# Editing a nanobody against a Cytophagales TPR repeat protein

The target is a TPR repeat protein from Cytophagales, possibly a single domain of it.

Target sequence: MNSSRLNQLLKFLQEDPNDPFTIYALATEYKTHDASKSRMYFEKLLKDHPDYLPTYYHVAQLYMALGLKQQAEESFLKGIDLAKTQNNSLALRELQNAYNEFLFDDE

Starting nanobody, numbered sequentially along the chain: EVQLVESGGGLVQAGGSLRLSCAASGFTSPPNIMDWYRQAPGKQRVVVASILKNGSTNYSNSVKGRFTISRDNAKNTVYLQMNSLKPEDTAVYYCAAWQADPFFGLDTYWGQGTQVTVSS

Folding the sequences together gives this model.
Amino acid sequence: MNSSRLNQLLKFLQEDPNDPFTIYALATEYKTHDASKSRMYFEKLLKDHPDYLPTYYHVAQLYMALGLKQQAEESFLKGIDLAKTQNNSLALRELQNAYNEFLFDDE
Amino acid sequence: EVQLVESGGGLVQAGGSLRLSCAASGFTSPPNIMDWYRQAPGKQRVVVASILKNGSTNYSNSVKGRFTISRDNAKNTVYLQMNSLKPEDTAVYYCAAWQADPFFGLDTYWGQGTQVTVSS
Repeated sequence: MNSSRLNQLLKFLQEDPNDPFTIYALATEYKTHDASKSRMYFEKLLKDHPDYLPTYYHVAQLYMALGLKQQAEESFLKGIDLAKTQNNSLALRELQNAYNEFLFDDE
Repeated sequence: EVQLVESGGGLVQAGGSLRLSCAASGFTSPPNIMDWYRQAPGKQRVVVASILKNGSTNYSNSVKGRFTISRDNAKNTVYLQMNSLKPEDTAVYYCAAWQADPFFGLDTYWGQGTQVTVSS
């Protein structure tokens, strides 16, 4: 557990509670240490920063792990659309590949 | 290829000042966070100062008031102005950069370090 990095991010969040990068960084730091906090921060990104592209791959994977297939699919599709409008071909390819795996993983 | 290159280290008397620079290259956009870490002999590498792309800063308690971090996003360069230096500031100072990655979360990049030695 990297508590030094986590402490830096928490200090930055106190100074700007709605910065999408800081929220995303916290969500990713908590991913292996506190799944409930990781989910909370990713869902805050969905609510407050729907145009923040890095959210969508992770939140779709989260919803798959929870068995929430409809929310996972919606998250993949929103991320794919956003990657297209932002002209981010790498993110688009990665999201499309992950979405294809999602479609075939459960029958 | 992403590279971080530190400069500005050296030998200085206690009470003196140094200015460290870290030039970042190979990034397609300015890194989200740039940091200065330091590692004293036999100790763990610890963060001393951090700066976000938007200019917000954080300092460890041991350097607050003496060190100032700043960045030039156009040059992808971060600076550490170190004033009122003490022998306990003796360490290798490392530049680090953090960049959001849509797939892997955060990518972290490190420089090779620059030696700062503060003599009494």

All structures and binding outcomes here are computed rather than measured.

## Round 1: N32M and T57K

Assessed together, N32M and T57K give a binder predicted to underperform the starting design, which remains the running best. Before the edits, Asn32 in CDR1 rests against target Phe21, while Thr57 in CDR2 only grazes target Phe12 and Glu15. The variant cannot be placed reliably, so its contacts offer no explanation.

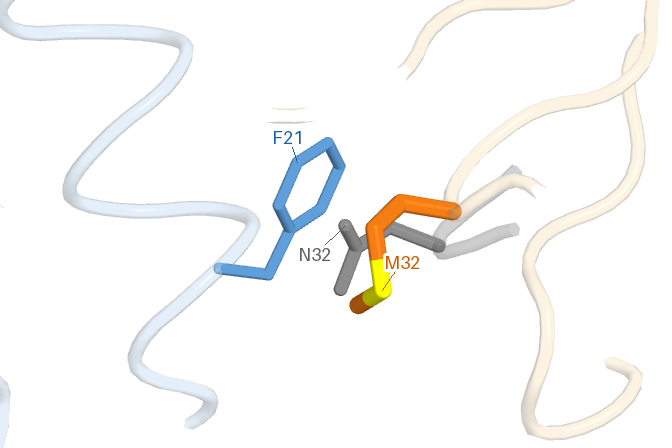
N32M beside target Phe21, with the old side chain gray, the new one orange and the target blue. Each close-up shows one of several predicted models, with close polar atoms joined by dashes; the description keeps to bonds found in a majority of the models.

## Round 2: S50R and N58T

The predicted verdict on S50R with N58T is a large loss. In the running best, CDR2 Ser50 hydrogen-bonds to target Gln8 and touches Phe12, while binder Asn58 lies against target Lys11 and Phe12. No dependable pose emerges for the variant. A long, charged arginine may crowd this helix, but the edits are not separated.

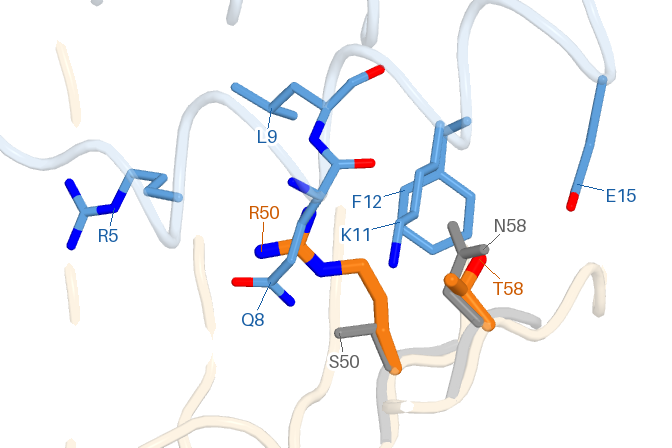
S50R and N58T laid onto the earlier pose, near target Gln8, Lys11 and Phe12.

## Round 3: A100I and L106W

For the binder carrying A100I and L106W, predicted association is on par with the running best, so neither is kept. In CDR3, Ile100 retains target Phe21 and Tyr24 and adds Ala25 and Thr28. Binder Trp106 retains target Phe21 and Ala25, reaches Arg5 and hydrogen-bonds to Glu29. Backbone hydrogen bonding to target Tyr24 shifts from binder Asp101 and Gly105 to Pro102, a rearrangement that may offset the added packing.

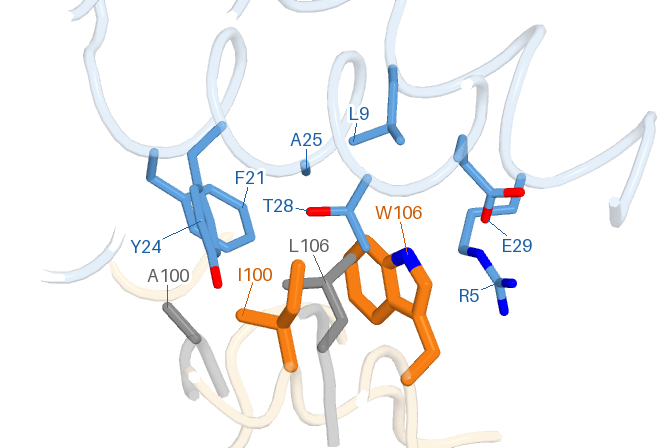
A100I and L106W among target Arg5, Phe21, Tyr24, Ala25, Thr28 and Glu29.

## Round 4: A100F

The binder with A100F is predicted to underperform the running best. The ring meets only the target residues that alanine already reaches, Phe21 and Tyr24. Binder Gly105 loses its backbone bond to target Tyr24, and binder Leu106 leaves target Ala25, suggesting that the rigid ring displaces the neighboring loop.

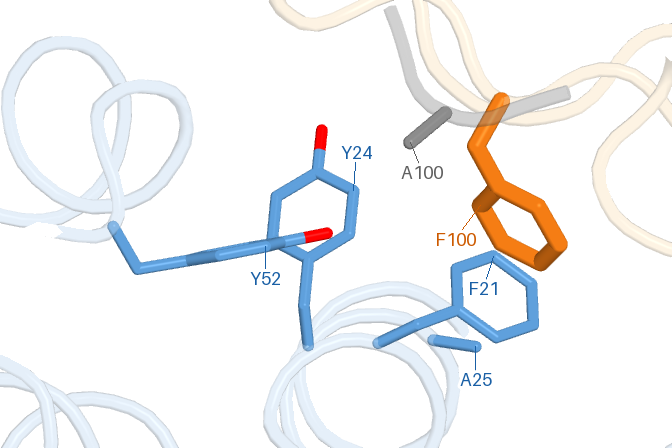
A100F near target Phe21, Tyr24, Ala25 and Tyr52.

## Round 5: N32F and G105F

With N32F and G105F introduced, predicted affinity falls sharply. Beforehand, binder Asn32 touches target Phe21, and the backbone of binder Gly105 bonds to target Tyr24. The variant has no trustworthy pose. CDR3 may need glycine's small size and flexibility here, although Phe32 could also be responsible.

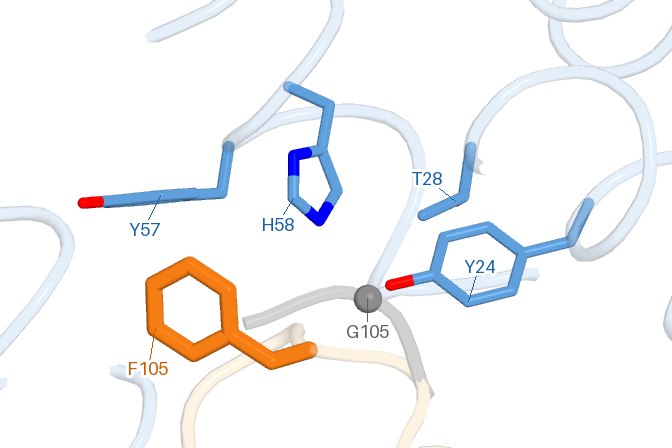
G105F near target Tyr24, Thr28, Tyr57 and His58.

## Round 6: W98L and F103R

Here W98L and F103R are examined. Predicted binding is enhanced, and the pair enters the running best. Binder Trp98 contacts target Arg5 and Leu9, whereas leucine contacts Arg5 and Phe21. Binder Phe103 lies against target Tyr57 and Glu94; arginine keeps only Glu94, whose negative charge plausibly suits it.

The loop also rearranges: binder Phe104 takes up a backbone bond to target Tyr24 as binder Asp101 loses its own. Neither edit can be credited alone.

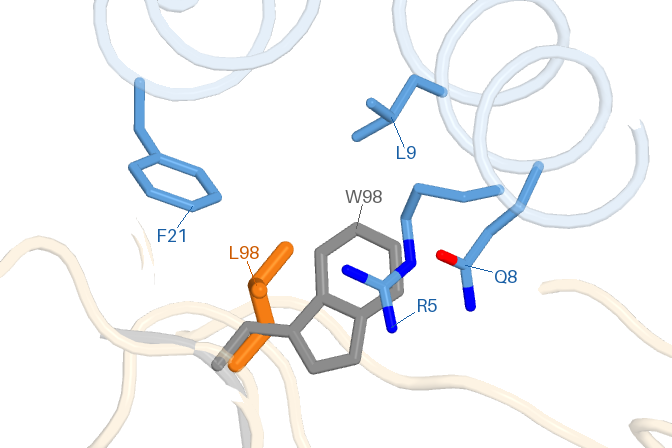
W98L among target Arg5, Gln8, Leu9 and Phe21.

## Round 7: L52D

Assessed alone, L52D gives a binder expected to underperform the running best. Both side chains at this CDR2 position touch target Phe12. The likely cost is pressing a carboxylate, which prefers water, against an aromatic ring and near the acidic target Asp19.

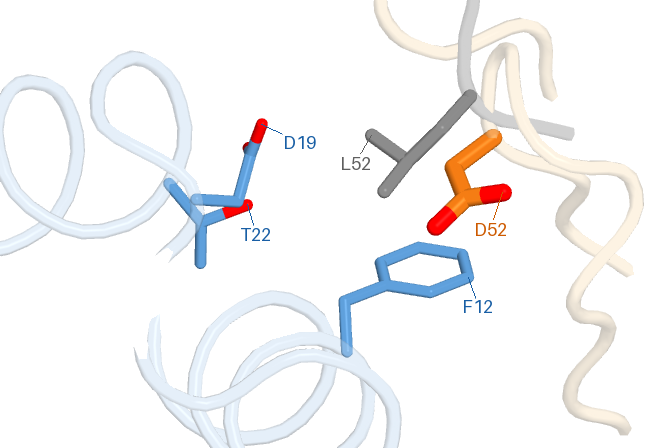
L52D beside target Phe12, Asp19 and Thr22.

## Round 8: I33M and S56R

The computed verdict on I33M with S56R is a gain, and both are carried forward. In CDR1, Met33 keeps isoleucine's contacts with target Phe12 and Phe21 and extends to Leu9. Binder Arg56 touches target Phe12, as serine does.

In the framework, Tyr37 gains a hydrogen bond to target Arg5, and binder Val47 settles against target Arg5 and Gln8, while binder Asp35 loses its bond to Gln8. Flexible methionine may fill the hydrophobic patch better, though it is not tested alone.

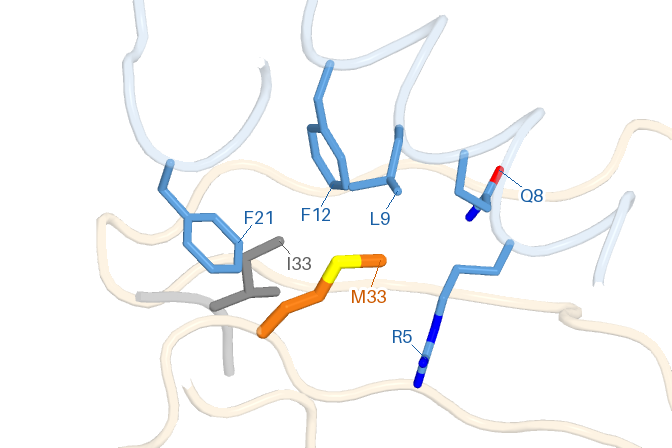
I33M beside target Leu9, Phe12 and Phe21.

## Round 9: T57L and R103K

For the binder carrying T57L and R103K, modelled association is level with the running best, which stands. Binder position 57 only brushes target Phe12 and Glu15 with either residue. Binder Lys103 stays against target Glu94 but lacks the salt bridge that arginine now makes, with no evident net cost.

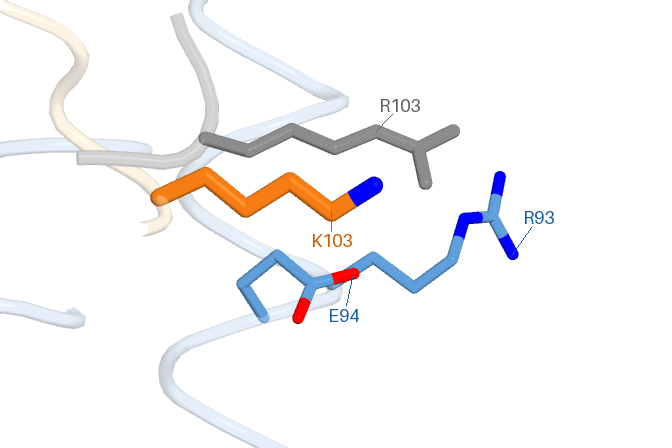
R103K near target Arg93 and Glu94.

## Round 10: L98F

The binder with L98F is predicted to match the running best, and leucine stays. Phenylalanine keeps the contact with target Arg5 and gives up Phe21, so reaching Phe21 from this position appears dispensable.

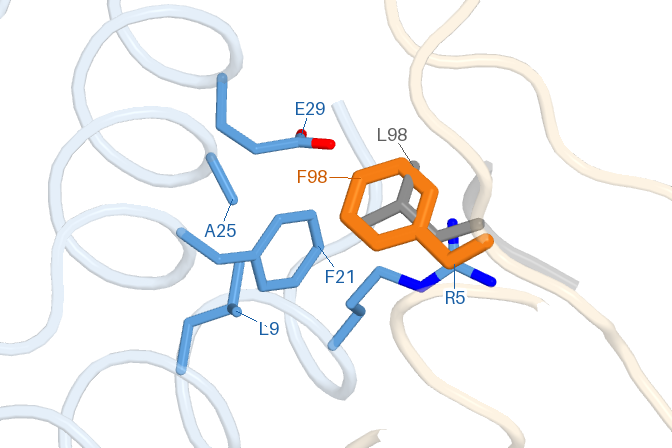
L98F among target Arg5, Leu9, Phe21, Ala25 and Glu29.

## Round 11: S50M and F104R

With S50M and F104R introduced, predicted affinity holds steady, and neither is kept. Binder Met50 loses serine's hydrogen bond to target Gln8 but still touches Gln8 and Phe12, and adds Arg5. Binder Phe104 lies across a broad target surface including Leu53, Pro54, Tyr57 and His58, whereas arginine only skims His58. New backbone bonds from binder Asp101 to target Tyr24 and His58 may compensate by replacing those from position 104.

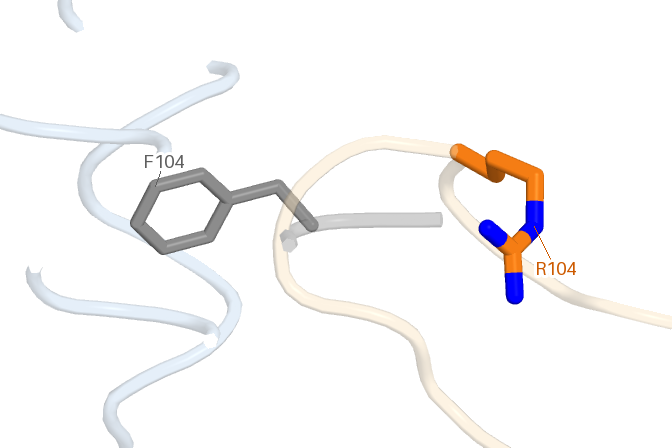
F104R with the old binder laid onto the new pose and no target residue close enough to draw.

## Round 12: R56A

Here R56A is examined. Computed binding is essentially unaffected, and arginine stays. Alanine still touches target Phe12, so the long, charged side chain seems unnecessary. This points indirectly to Met33 as the more useful edit in round 8.

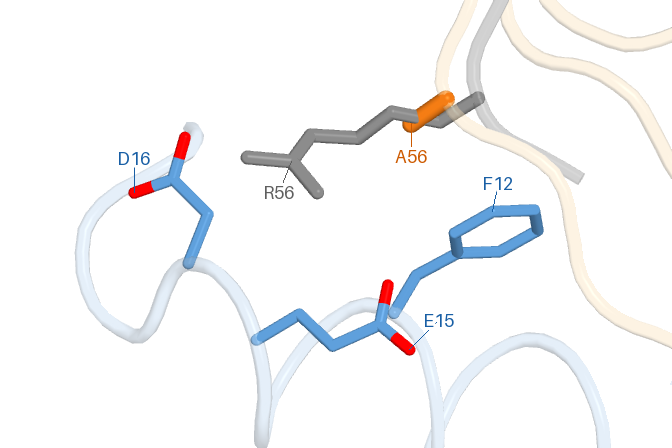
R56A near target Phe12, Glu15 and Asp16.

## Round 13: I51F and L52Q

Assessed together, I51F and L52Q give a binder predicted to perform like the running best, which is retained. Binder position 51 goes from grazing target Phe12 to having no stable contact. Binder Gln52 stays on Phe12 and adds a hydrogen bond to target Thr22. Tolerance of a neutral amide suggests that aspartate's trouble here is its charge or shorter reach, rather than polarity itself.

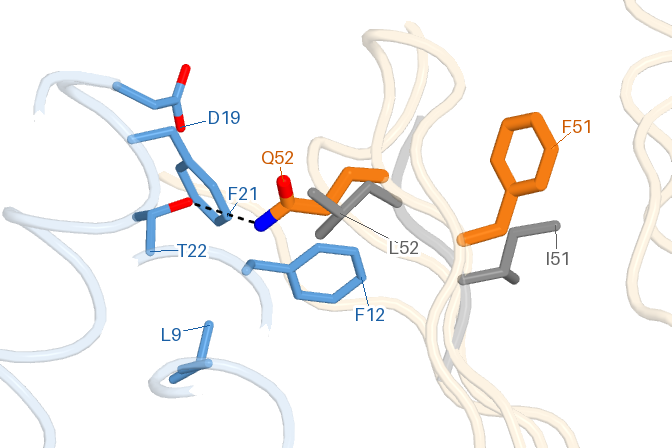
I51F and L52Q near target Phe12, Asp19, Phe21 and Thr22.

## Round 14: F104Y

The predicted verdict on F104Y is neutral, and the edit is not kept. Tyrosine gives up phenylalanine's broad packing and backbone bonds and scarcely reaches target His58. Meanwhile, binder Ala100 gains target Phe21 and Tyr24, and binder Arg56 gains target Glu15. As in round 11, CDR3 appears to have a comparable alternative arrangement.

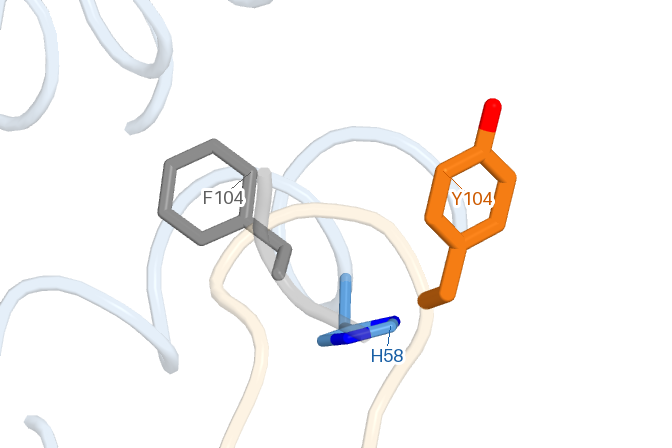
F104Y near target His58, with the old binder laid onto the new pose.

## Round 15: P102V

For the binder carrying P102V, predicted association is favored over the running best, and the edit is carried forward. Proline touches target Leu90; valine instead sits against target Ala91 and bonds through its backbone to His58.

Binder Ala100 gains target Phe21 and Tyr24, and binder Asp101 regains its backbone bond to Tyr24. Binder Phe104 releases target Tyr24, Leu53 and Pro54. Removing proline's ring constraint may let the backbone settle more comfortably against these helices.

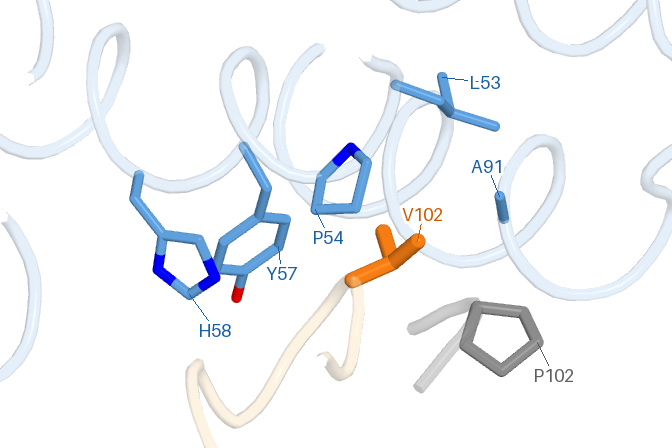
P102V near target Pro54, Tyr57, His58 and Ala91, with the old binder laid onto the new pose.

## Round 16: L98W and R103F

The binder with L98W and R103F, which restore the starting residues, is predicted to underperform the running best. Binder Trp98 keeps target Arg5 but loses Phe21, and binder Thr108 loses its hydrogen bond to Arg5. Binder Phe103 touches target Tyr57 and Glu94, as arginine now does, but cannot form the salt bridge. The result agrees with round 6, again without separating the positions.

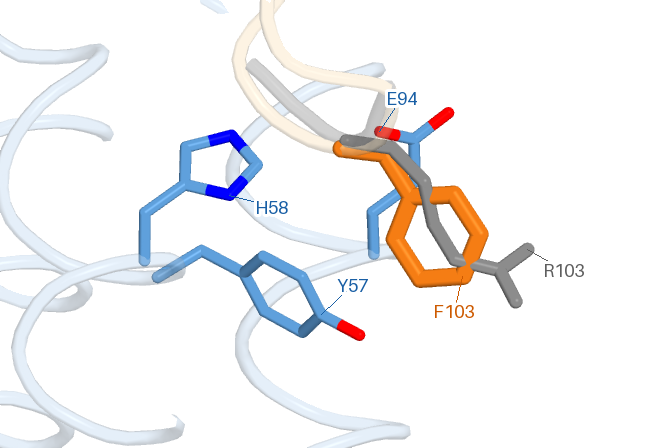
R103F beside target Tyr57, His58 and Glu94.

## Round 17: N54G and R103K

With N54G and R103K introduced, expected affinity holds steady, and neither is kept. CDR2 Asn54 has only a glancing contact with target Asp19, and glycine has no lasting one. Binder Lys103 reproduces arginine's packing with target Tyr57 and Glu94, this time including the salt bridge, suggesting that either cation serves.

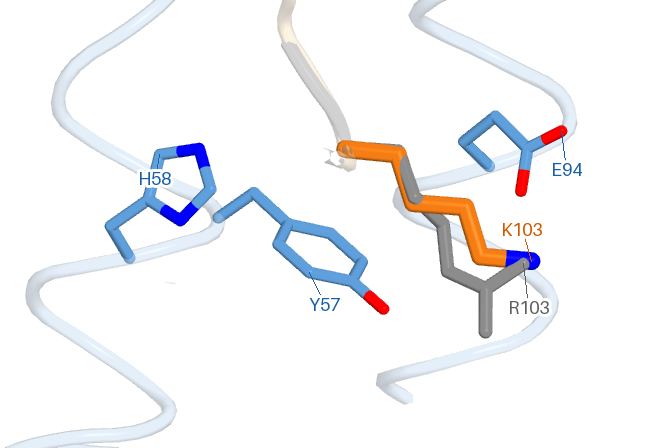
R103K beside target Tyr57, His58 and Glu94.

## The overall best: I33M, S56R, W98L, P102V and F103R

The design from round 15 is the overall best. It has a confidently modelled interface and is predicted to bind far better than the starting nanobody.

Final sequence: EVQLVESGGGLVQAGGSLRLSCAASGFTSPPNMMDWYRQAPGKQRVVVASILKNGRTNYSNSVKGRFTISRDNAKNTVYLQMNSLKPEDTAVYYCAALQADVRFGLDTYWGQGTQVTVSS

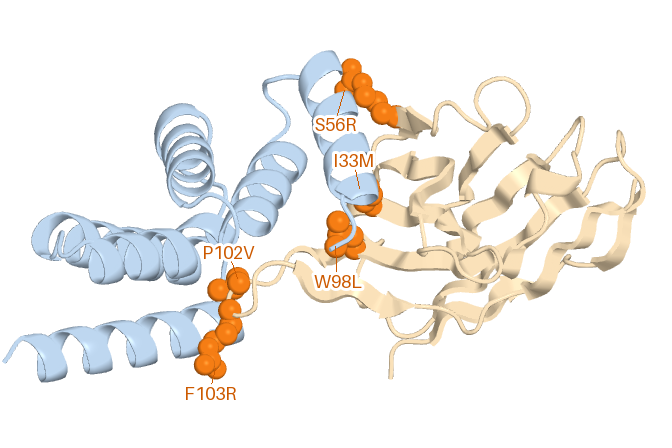
The whole final complex, with the target pale blue, the binder pale orange and side chains that differ from the start as orange spheres.

## What this target wants

The predictions favor uncharged cover over target Leu9, Phe12 and Phe21, supplied by binder Met33 and Leu52, with glutamine tolerated at 52. Binder Ser50 and Asn58 hydrogen-bond along the helix bearing target Gln8, while binder Asp35, Tyr37 and Thr108 give target Arg5 polar partners.

In CDR3, they favor Val102 over proline, in a loop whose Asp101, Val102 and Gly105 backbones bond to the target's Tyr24 and His58 region. Binder Ala100 and Leu106 provide aliphatic packing against target Phe21 and Tyr24. Leucine at binder position 98 with a cation at 103, facing target Glu94, is preferred to the starting aromatic pair. Binder positions 56 and 104 accept the substitutions tried.

The predictions disfavor aspartate at binder position 52 and phenylalanine at 100. They also disfavor N32M with T57K and, most strongly, S50R with N58T and N32F with G105F, although the responsible member of each pair remains unknown.